The target is [ribosomal protein bS18]-alanine N-acetyltransferase from Bacillota, and the binder is a 126-residue nanobody.

Target sequence: MDRTAVRDMEERDLERVAEIEALSFSSPWSIEAFRKELRENSLAVYLVCEIDGELAGYMGMWKVVDEGHVTNVAVDPKFRGMGVGNELLSEMVIRARESNLVSMTLEVRVSNVQAIGLYKKHGFKDVGTRPKYYDNGEDAIIMWKTL

Starting nanobody: EVQLVESGGGLVQPGGSLRLSCAASGRTESMKAMAWYRQAPGKGRELVAGISSYGRIKYADSVKGRFTISRDNAKNTLYLQMNSLRPEDTAVYYCVAFLRNDKRPPDTLRRFDIYWGQGTLVTVSS

The site spans helices, strands and loops. The target offers hydrophobic side chains there, including W29, L43, W62, V65, Y133, Y134 and W144, among acidic ones such as E21, D66, E67, E107 and D135. Residues are numbered sequentially along each chain, without an antibody numbering scheme.

All structures and binding effects here are predicted by computation; none is measured. Each variant changes the nanobody and is compared with the reference, the best design so far.

## Variant 1

Q: What does G50V+S53N, in CDR2, do to the starting design?

A: Predicted affinity falls, and the start remains the reference. Binder S53 hydrogen-bonds to target E67, whereas asparagine finds no stable partner. Valine, like glycine, only grazes target V65. The nanobody shifts, losing some packing on target L43, V65 and W144, and either change could be responsible.

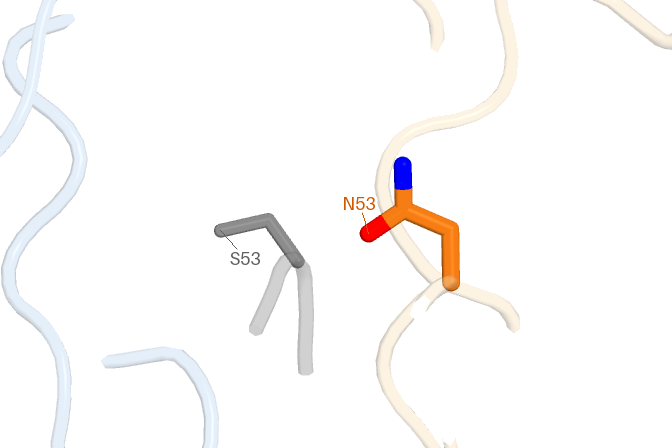
S53N is shown with the old binder laid onto the new pose, old side chain gray and new orange; target residues, blue in other close-ups, are too distant to draw. These views use one predicted model apiece and draw its polar contacts as dashes; the discussion ignores those that don't recur across predictions.

## Variant 2

Q: How does the conservative CDR3 pair T108S+R110K fare?

A: Computed binding stays about level, so neither change is kept. Lysine gives up arginine's salt bridge to target E37 and packing on W62, resting against target W29 instead. Position 108 stays in light contact. A new salt bridge from binder D107 to target R109 may offset the losses.

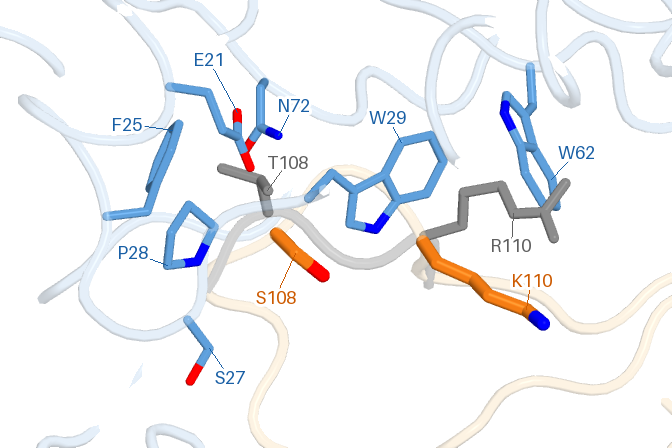
R110K and T108S are shown with target residues including E21, S27, W29 and W62.

## Variant 3

Q: What about Y54R+L109K, adding positive charge to CDR2 and CDR3?

A: It comes out ahead in the prediction and becomes the reference. Binder R54 still packs against target W144, trading tyrosine's hydrogen bond there for a backbone hydrogen bond with target E67. Binder position 109 moves from target W29 to T71, and binder R111 gains a hydrogen bond to target H69. Positive charge may suit this acidic site, though neither new residue forms a salt bridge.

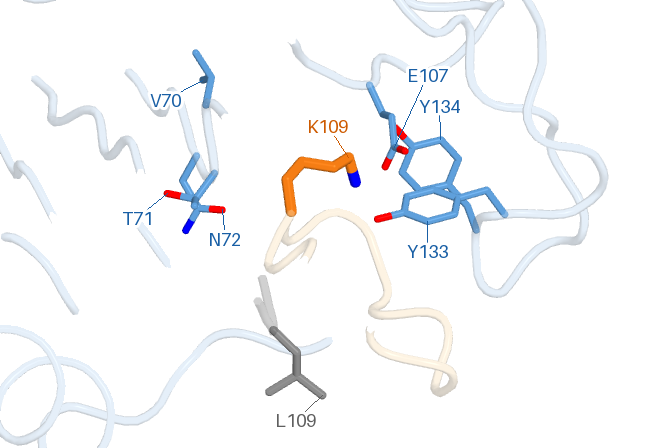
L109K is shown near target T71, N72 and E107, with the old binder laid onto the new pose.

## Variant 4

Q: Does R104N+F112Y, in CDR3, make a difference?

A: Predicted affinity is about the same, and the reference stands. Binder position 104 only skims target Y133 and D135 with either residue. Tyrosine at 112 keeps a ring against target W62 and H69 but loses the packing on V64.

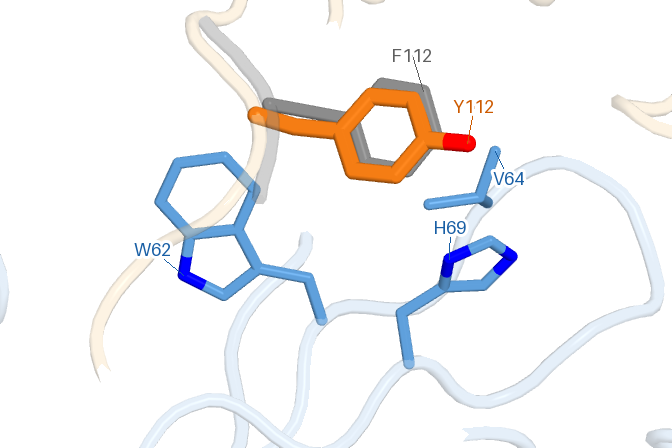
F112Y is shown with target W62, V64 and H69.

## Variant 5

Q: What follows from S52G+R104I+I114L, across CDR2 and CDR3?

A: Computed binding goes up, and all three changes carry forward. The contacts do not readily explain why. Glycine gives up serine's packing on target V65 and E67 and its hydrogen bond to E67. Binder I104 stays peripheral, and L114 covers target L43 and W62 as isoleucine does. Binder K109 gains packing on target S27, but binder R54 and R111 lose their recently gained hydrogen bonds.

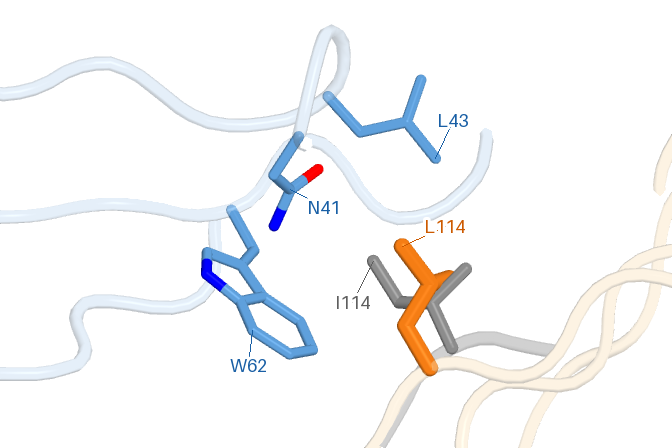
I114L is shown with target N41, L43 and W62.

## Variant 6

Q: How do the aromatic rings of R54W+N101Y, in CDR2 and CDR3, perform?

A: They roughly tie with the reference in the prediction and are not kept. Tryptophan lies against target W144, as arginine does, and tyrosine only brushes target R130 and Y133. Binder R100 adds packing on target H69, with no evident net benefit.

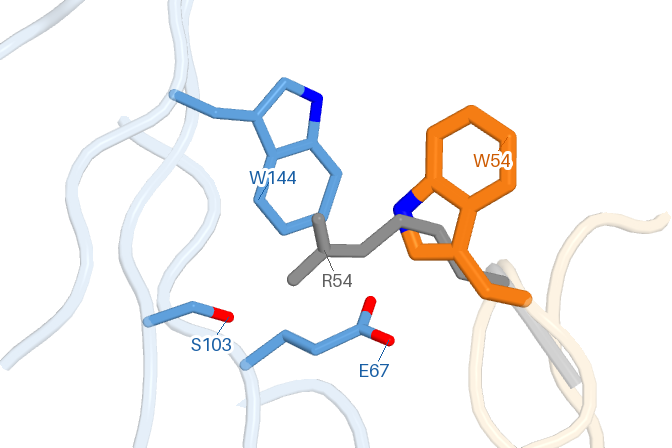
R54W is shown with target E67, S103 and W144.

## Variant 7

Q: What happens with F112L+D113E, neighbors in CDR3?

A: Predicted affinity rises, making this the reference. Locally, little differs: leucine keeps the packing on target W62, which binder position 113 still only grazes. The gains lie earlier in the loop. Binder D102 hydrogen-bonds to target Y133, binder P105 packs against target D135, and binder D107 pairs its backbone with that of target S26. Together, the changes may let CDR3 settle more snugly.

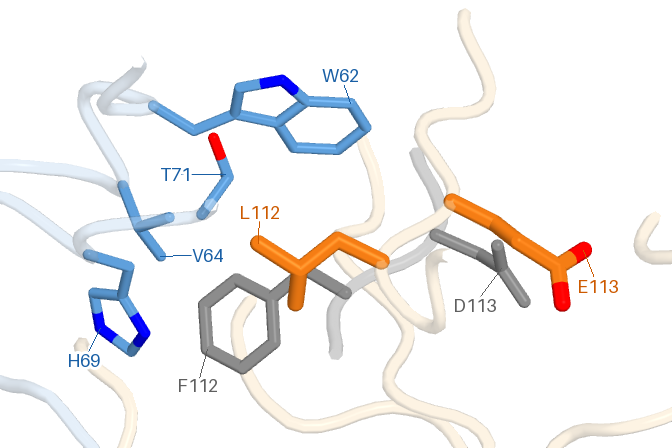
F112L and D113E are shown with target W62, V64, H69 and T71.

## Variant 8

Q: Where does R54K+P106E+L114I, in CDR2 and CDR3, land?

A: It comes out behind in the prediction and is set aside. Binder P106 rests against target Y133 and Y134. Glutamate instead hydrogen-bonds to target S26 and sits beside the negative target D135, so lost ring packing and charge repulsion are plausible costs. Binder K54 and I114 keep their predecessors' packing partners.

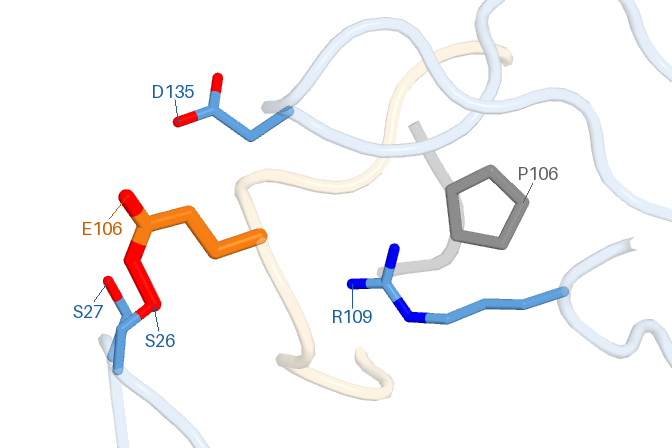
P106E is shown near target S26, S27, R109 and D135, with the old binder laid onto the new pose.

## Variant 9

Q: What is the effect of G50A+P105S, small side chains in CDR2 and CDR3?

A: Computed binding goes down sharply, and the reference holds. Alanine gains packing on target V65, but serine loses proline's hold on target Y134 and D135. The pose shifts, and binder L47 and K58 lose packing on target V65 and D66, respectively. Crowding at 50 or a looser loop at 105 could each contribute.

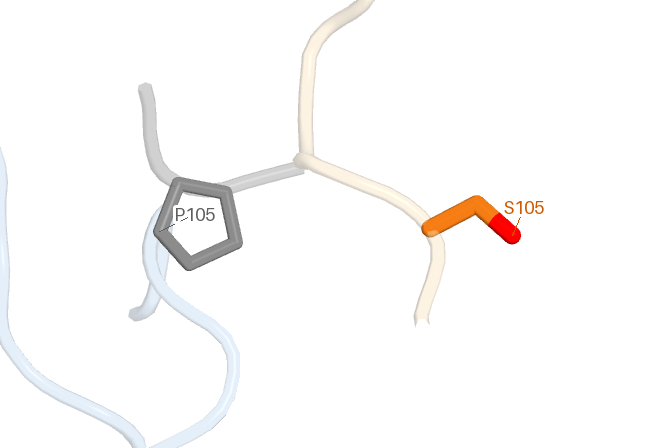
P105S is shown with the old binder laid onto the new pose and no target residue near enough to draw.

## Variant 10

Q: How does R54M+L112V, in CDR2 and CDR3, compare?

A: The pair is expected to hurt binding and is dropped. Methionine still meets target W144 and valine still meets target W62, so the contacts leave this unexplained. The lost charge at 54 and the shorter, beta-branched side chain at 112 are both candidates.

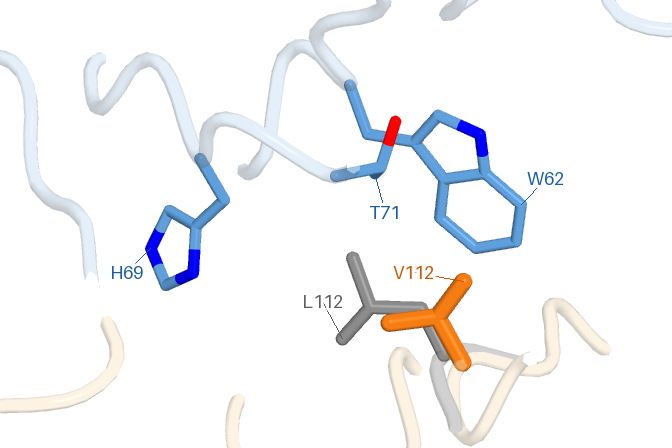
L112V is shown with target W62, H69 and T71.

## Variant 11

Q: What comes of R56Y+R110F+L114I, which makes an arginine aromatic in both CDR2 and CDR3?

A: Predicted affinity falls steeply, so nothing is kept. Binder R56 forms a salt bridge with target D66, while tyrosine makes no lasting contact. In the current reference, binder R110 forms a salt bridge with target E21, hydrogen-bonds to Y58 and packs against F25 and W29. Phenylalanine packs against target W29, Y46, W62 and T71 but supplies neither polar link. Binder I114 keeps the same partners, leaving the lost salt bridges as the likelier cause.

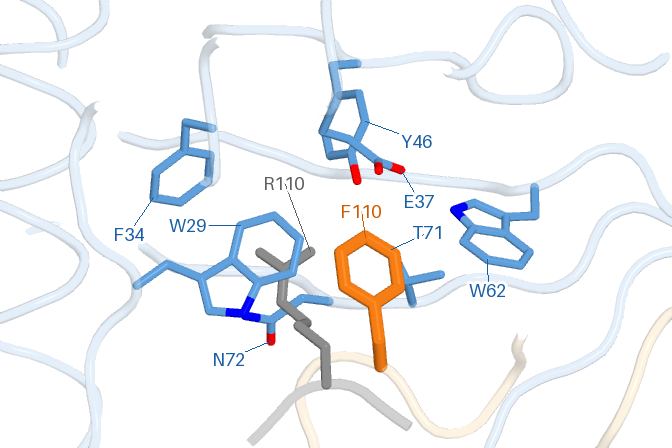
R110F is shown with target residues including W29, Y46, W62 and T71.

## Variant 12

Q: What does the added hydrophobic bulk of G50L+G52V+E113F do?

A: The variant comes out far behind in the prediction and is discarded. It cannot be placed reliably on the target, so its contacts are unknown. In the reference, both CDR2 glycines lie lightly against target V65, and E113 in CDR3 grazes target W62. Larger residues may not fit in CDR2, though E113F could also contribute.

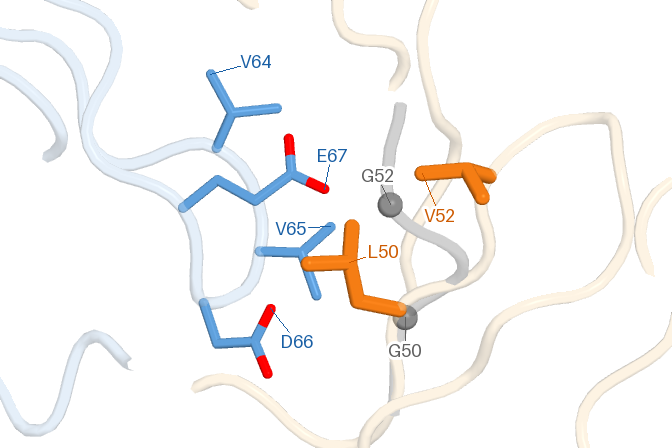
G50L and G52V are shown near target V64, V65, D66 and E67, with the variant laid onto the earlier design's pose.

## Variant 13

Q: How does CDR3 respond to P106A+T108Y+R110N?

A: Computed binding goes down, leaving the reference in place. Alanine preserves the packing on target Y133 and Y134. Tyrosine leans on target S27 but loses threonine's backbone hydrogen bonds to S26 and S27. Asparagine, short and neutral, retains only target W29 among arginine's partners. Binder K109 takes over the salt bridge to target E21, apparently without making up the difference.

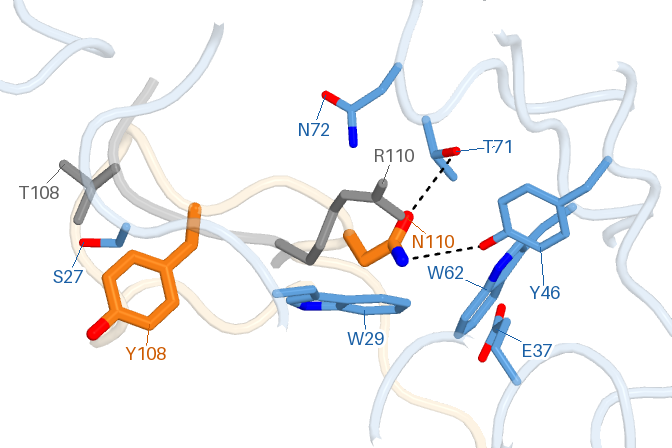
R110N and T108Y are shown with target residues including S27, W29 and W62.

## Variant 14

Q: And S53Y+P105H+R111M, spanning CDR2 and CDR3?

A: These changes are expected to hurt and are not adopted. Tyrosine keeps the backbone hydrogen bond to target E67 and reaches H69, but loses serine's other bond to E67. Histidine lets go of target Y134 and D135. Methionine cannot reproduce binder R111's salt bridge to target E107 or hydrogen bond to Y133. The pose also moves, so no single loss can be blamed.

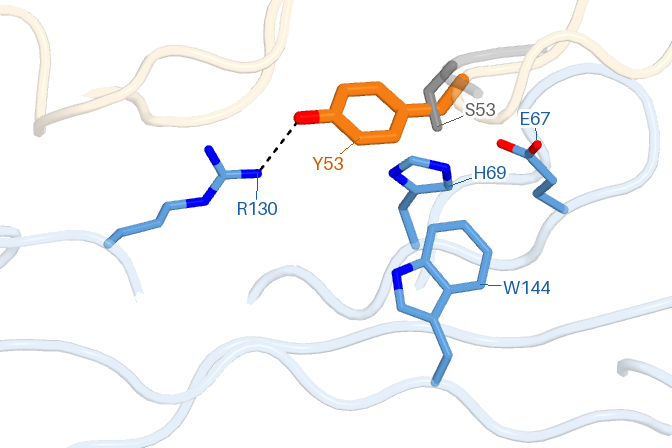
S53Y is shown with target E67, H69, R130 and W144.

## Variant 15

Q: What if R100H+E113Q removes two charges from CDR3?

A: Predicted affinity falls, and the reference stays. Binder R100 sits near the positive target R130 but forms a salt bridge with target E107. Histidine packs against R130 and reduces that bridge to a hydrogen bond, while binder Q113 remains marginal. Binder D102 and P105 also lose their hold on target Y133 to D135. These losses seem to outweigh any relief from repulsion.

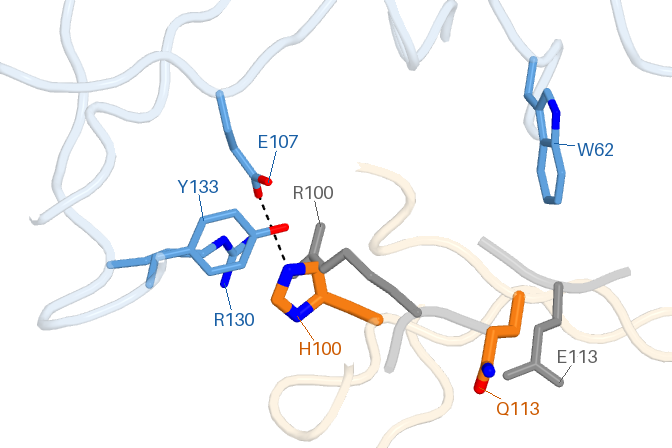
R100H and E113Q are shown with target W62, E107, R130 and Y133.

## Variant 16

Q: Where does P106M+R111Y, in CDR3, leave the design?

A: It comes out behind in the prediction and is not carried forward. Methionine loses proline's packing on target Y133 and Y134 and finds no steady replacement. Tyrosine hydrogen-bonds to the backbone of target V70, probably a poor trade for arginine's links to target E107 and Y133.

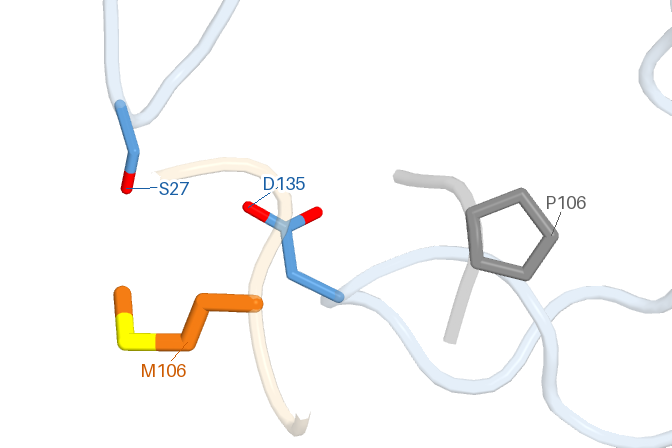
P106M is shown near target S27 and D135, with the old binder laid onto the new pose.

## Variant 17

Q: What does R54Y+P105N do, restoring a CDR2 tyrosine and replacing a CDR3 proline?

A: Computed binding goes down by a wide margin, and the reference is retained. Tyrosine now only skims target W144, where arginine packs. Asparagine hydrogen-bonds to target D135 but gives up proline's packing on Y134 and D135. Binder D102 and T108 lose hydrogen bonds to target Y133 and S26, respectively, suggesting a wider disturbance of CDR3.

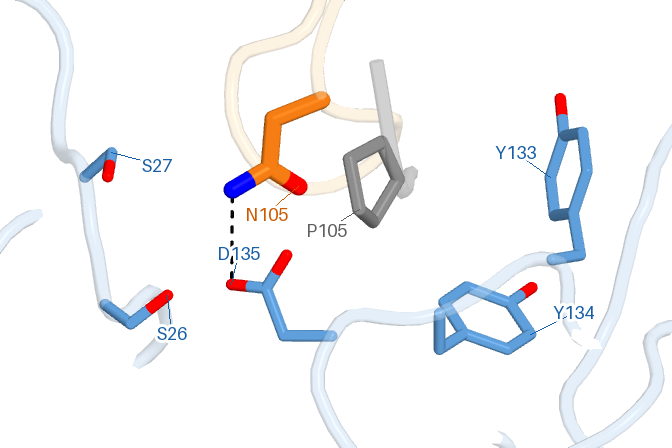
P105N is shown with target S26, S27, Y133, Y134 and D135.

## The resulting design

The best design is variant 7, which carries S52G+Y54R+R104I+L109K+F112L+D113E+I114L. It comes out far ahead of the start in the prediction, with a confidently modelled interface.

Final nanobody: EVQLVESGGGLVQPGGSLRLSCAASGRTESMKAMAWYRQAPGKGRELVAGIGSRGRIKYADSVKGRFTISRDNAKNTLYLQMNSLRPEDTAVYYCVAFLRNDKIPPDTKRRLELYWGQGTLVTVSS

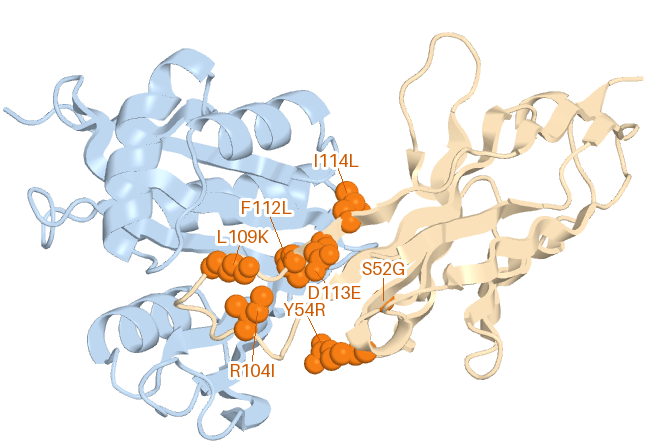
The whole final complex is shown with the target pale blue, the binder pale orange and side chains that differ from the start as orange spheres.

## What this target wants

Every variant combines changes, so preferences at single positions are inferences.

The predictions favor long, positive side chains facing the target's acids: binder R56 at target D66, binder R110 at target E21, and binder R100 and R111 at target E107. Every variant that neutralizes one of these falls behind, while lysine at 110 is tolerated in the starting design.

They also favor hydrophobic cover for target L43 and W62, supplied by binder F98, L112 and L114 with framework Y37 and W116. Leucine at 112 and 114 accompanies predicted gains. In CDR3, binder P105 and P106 fit against target Y133 to D135 and may shape the loop so that the backbone of binder D107 and T108 can pair with target S26 and S27.

In CDR2, the predictions favor glycine at 50 and 52 beside target V65, serine at 53 to hydrogen-bond with target E67, and arginine at 54 against target W144, where tryptophan also appears tolerated. They argue against enlarging position 50, replacing either proline, or trading salt bridges for extra hydrophobic packing.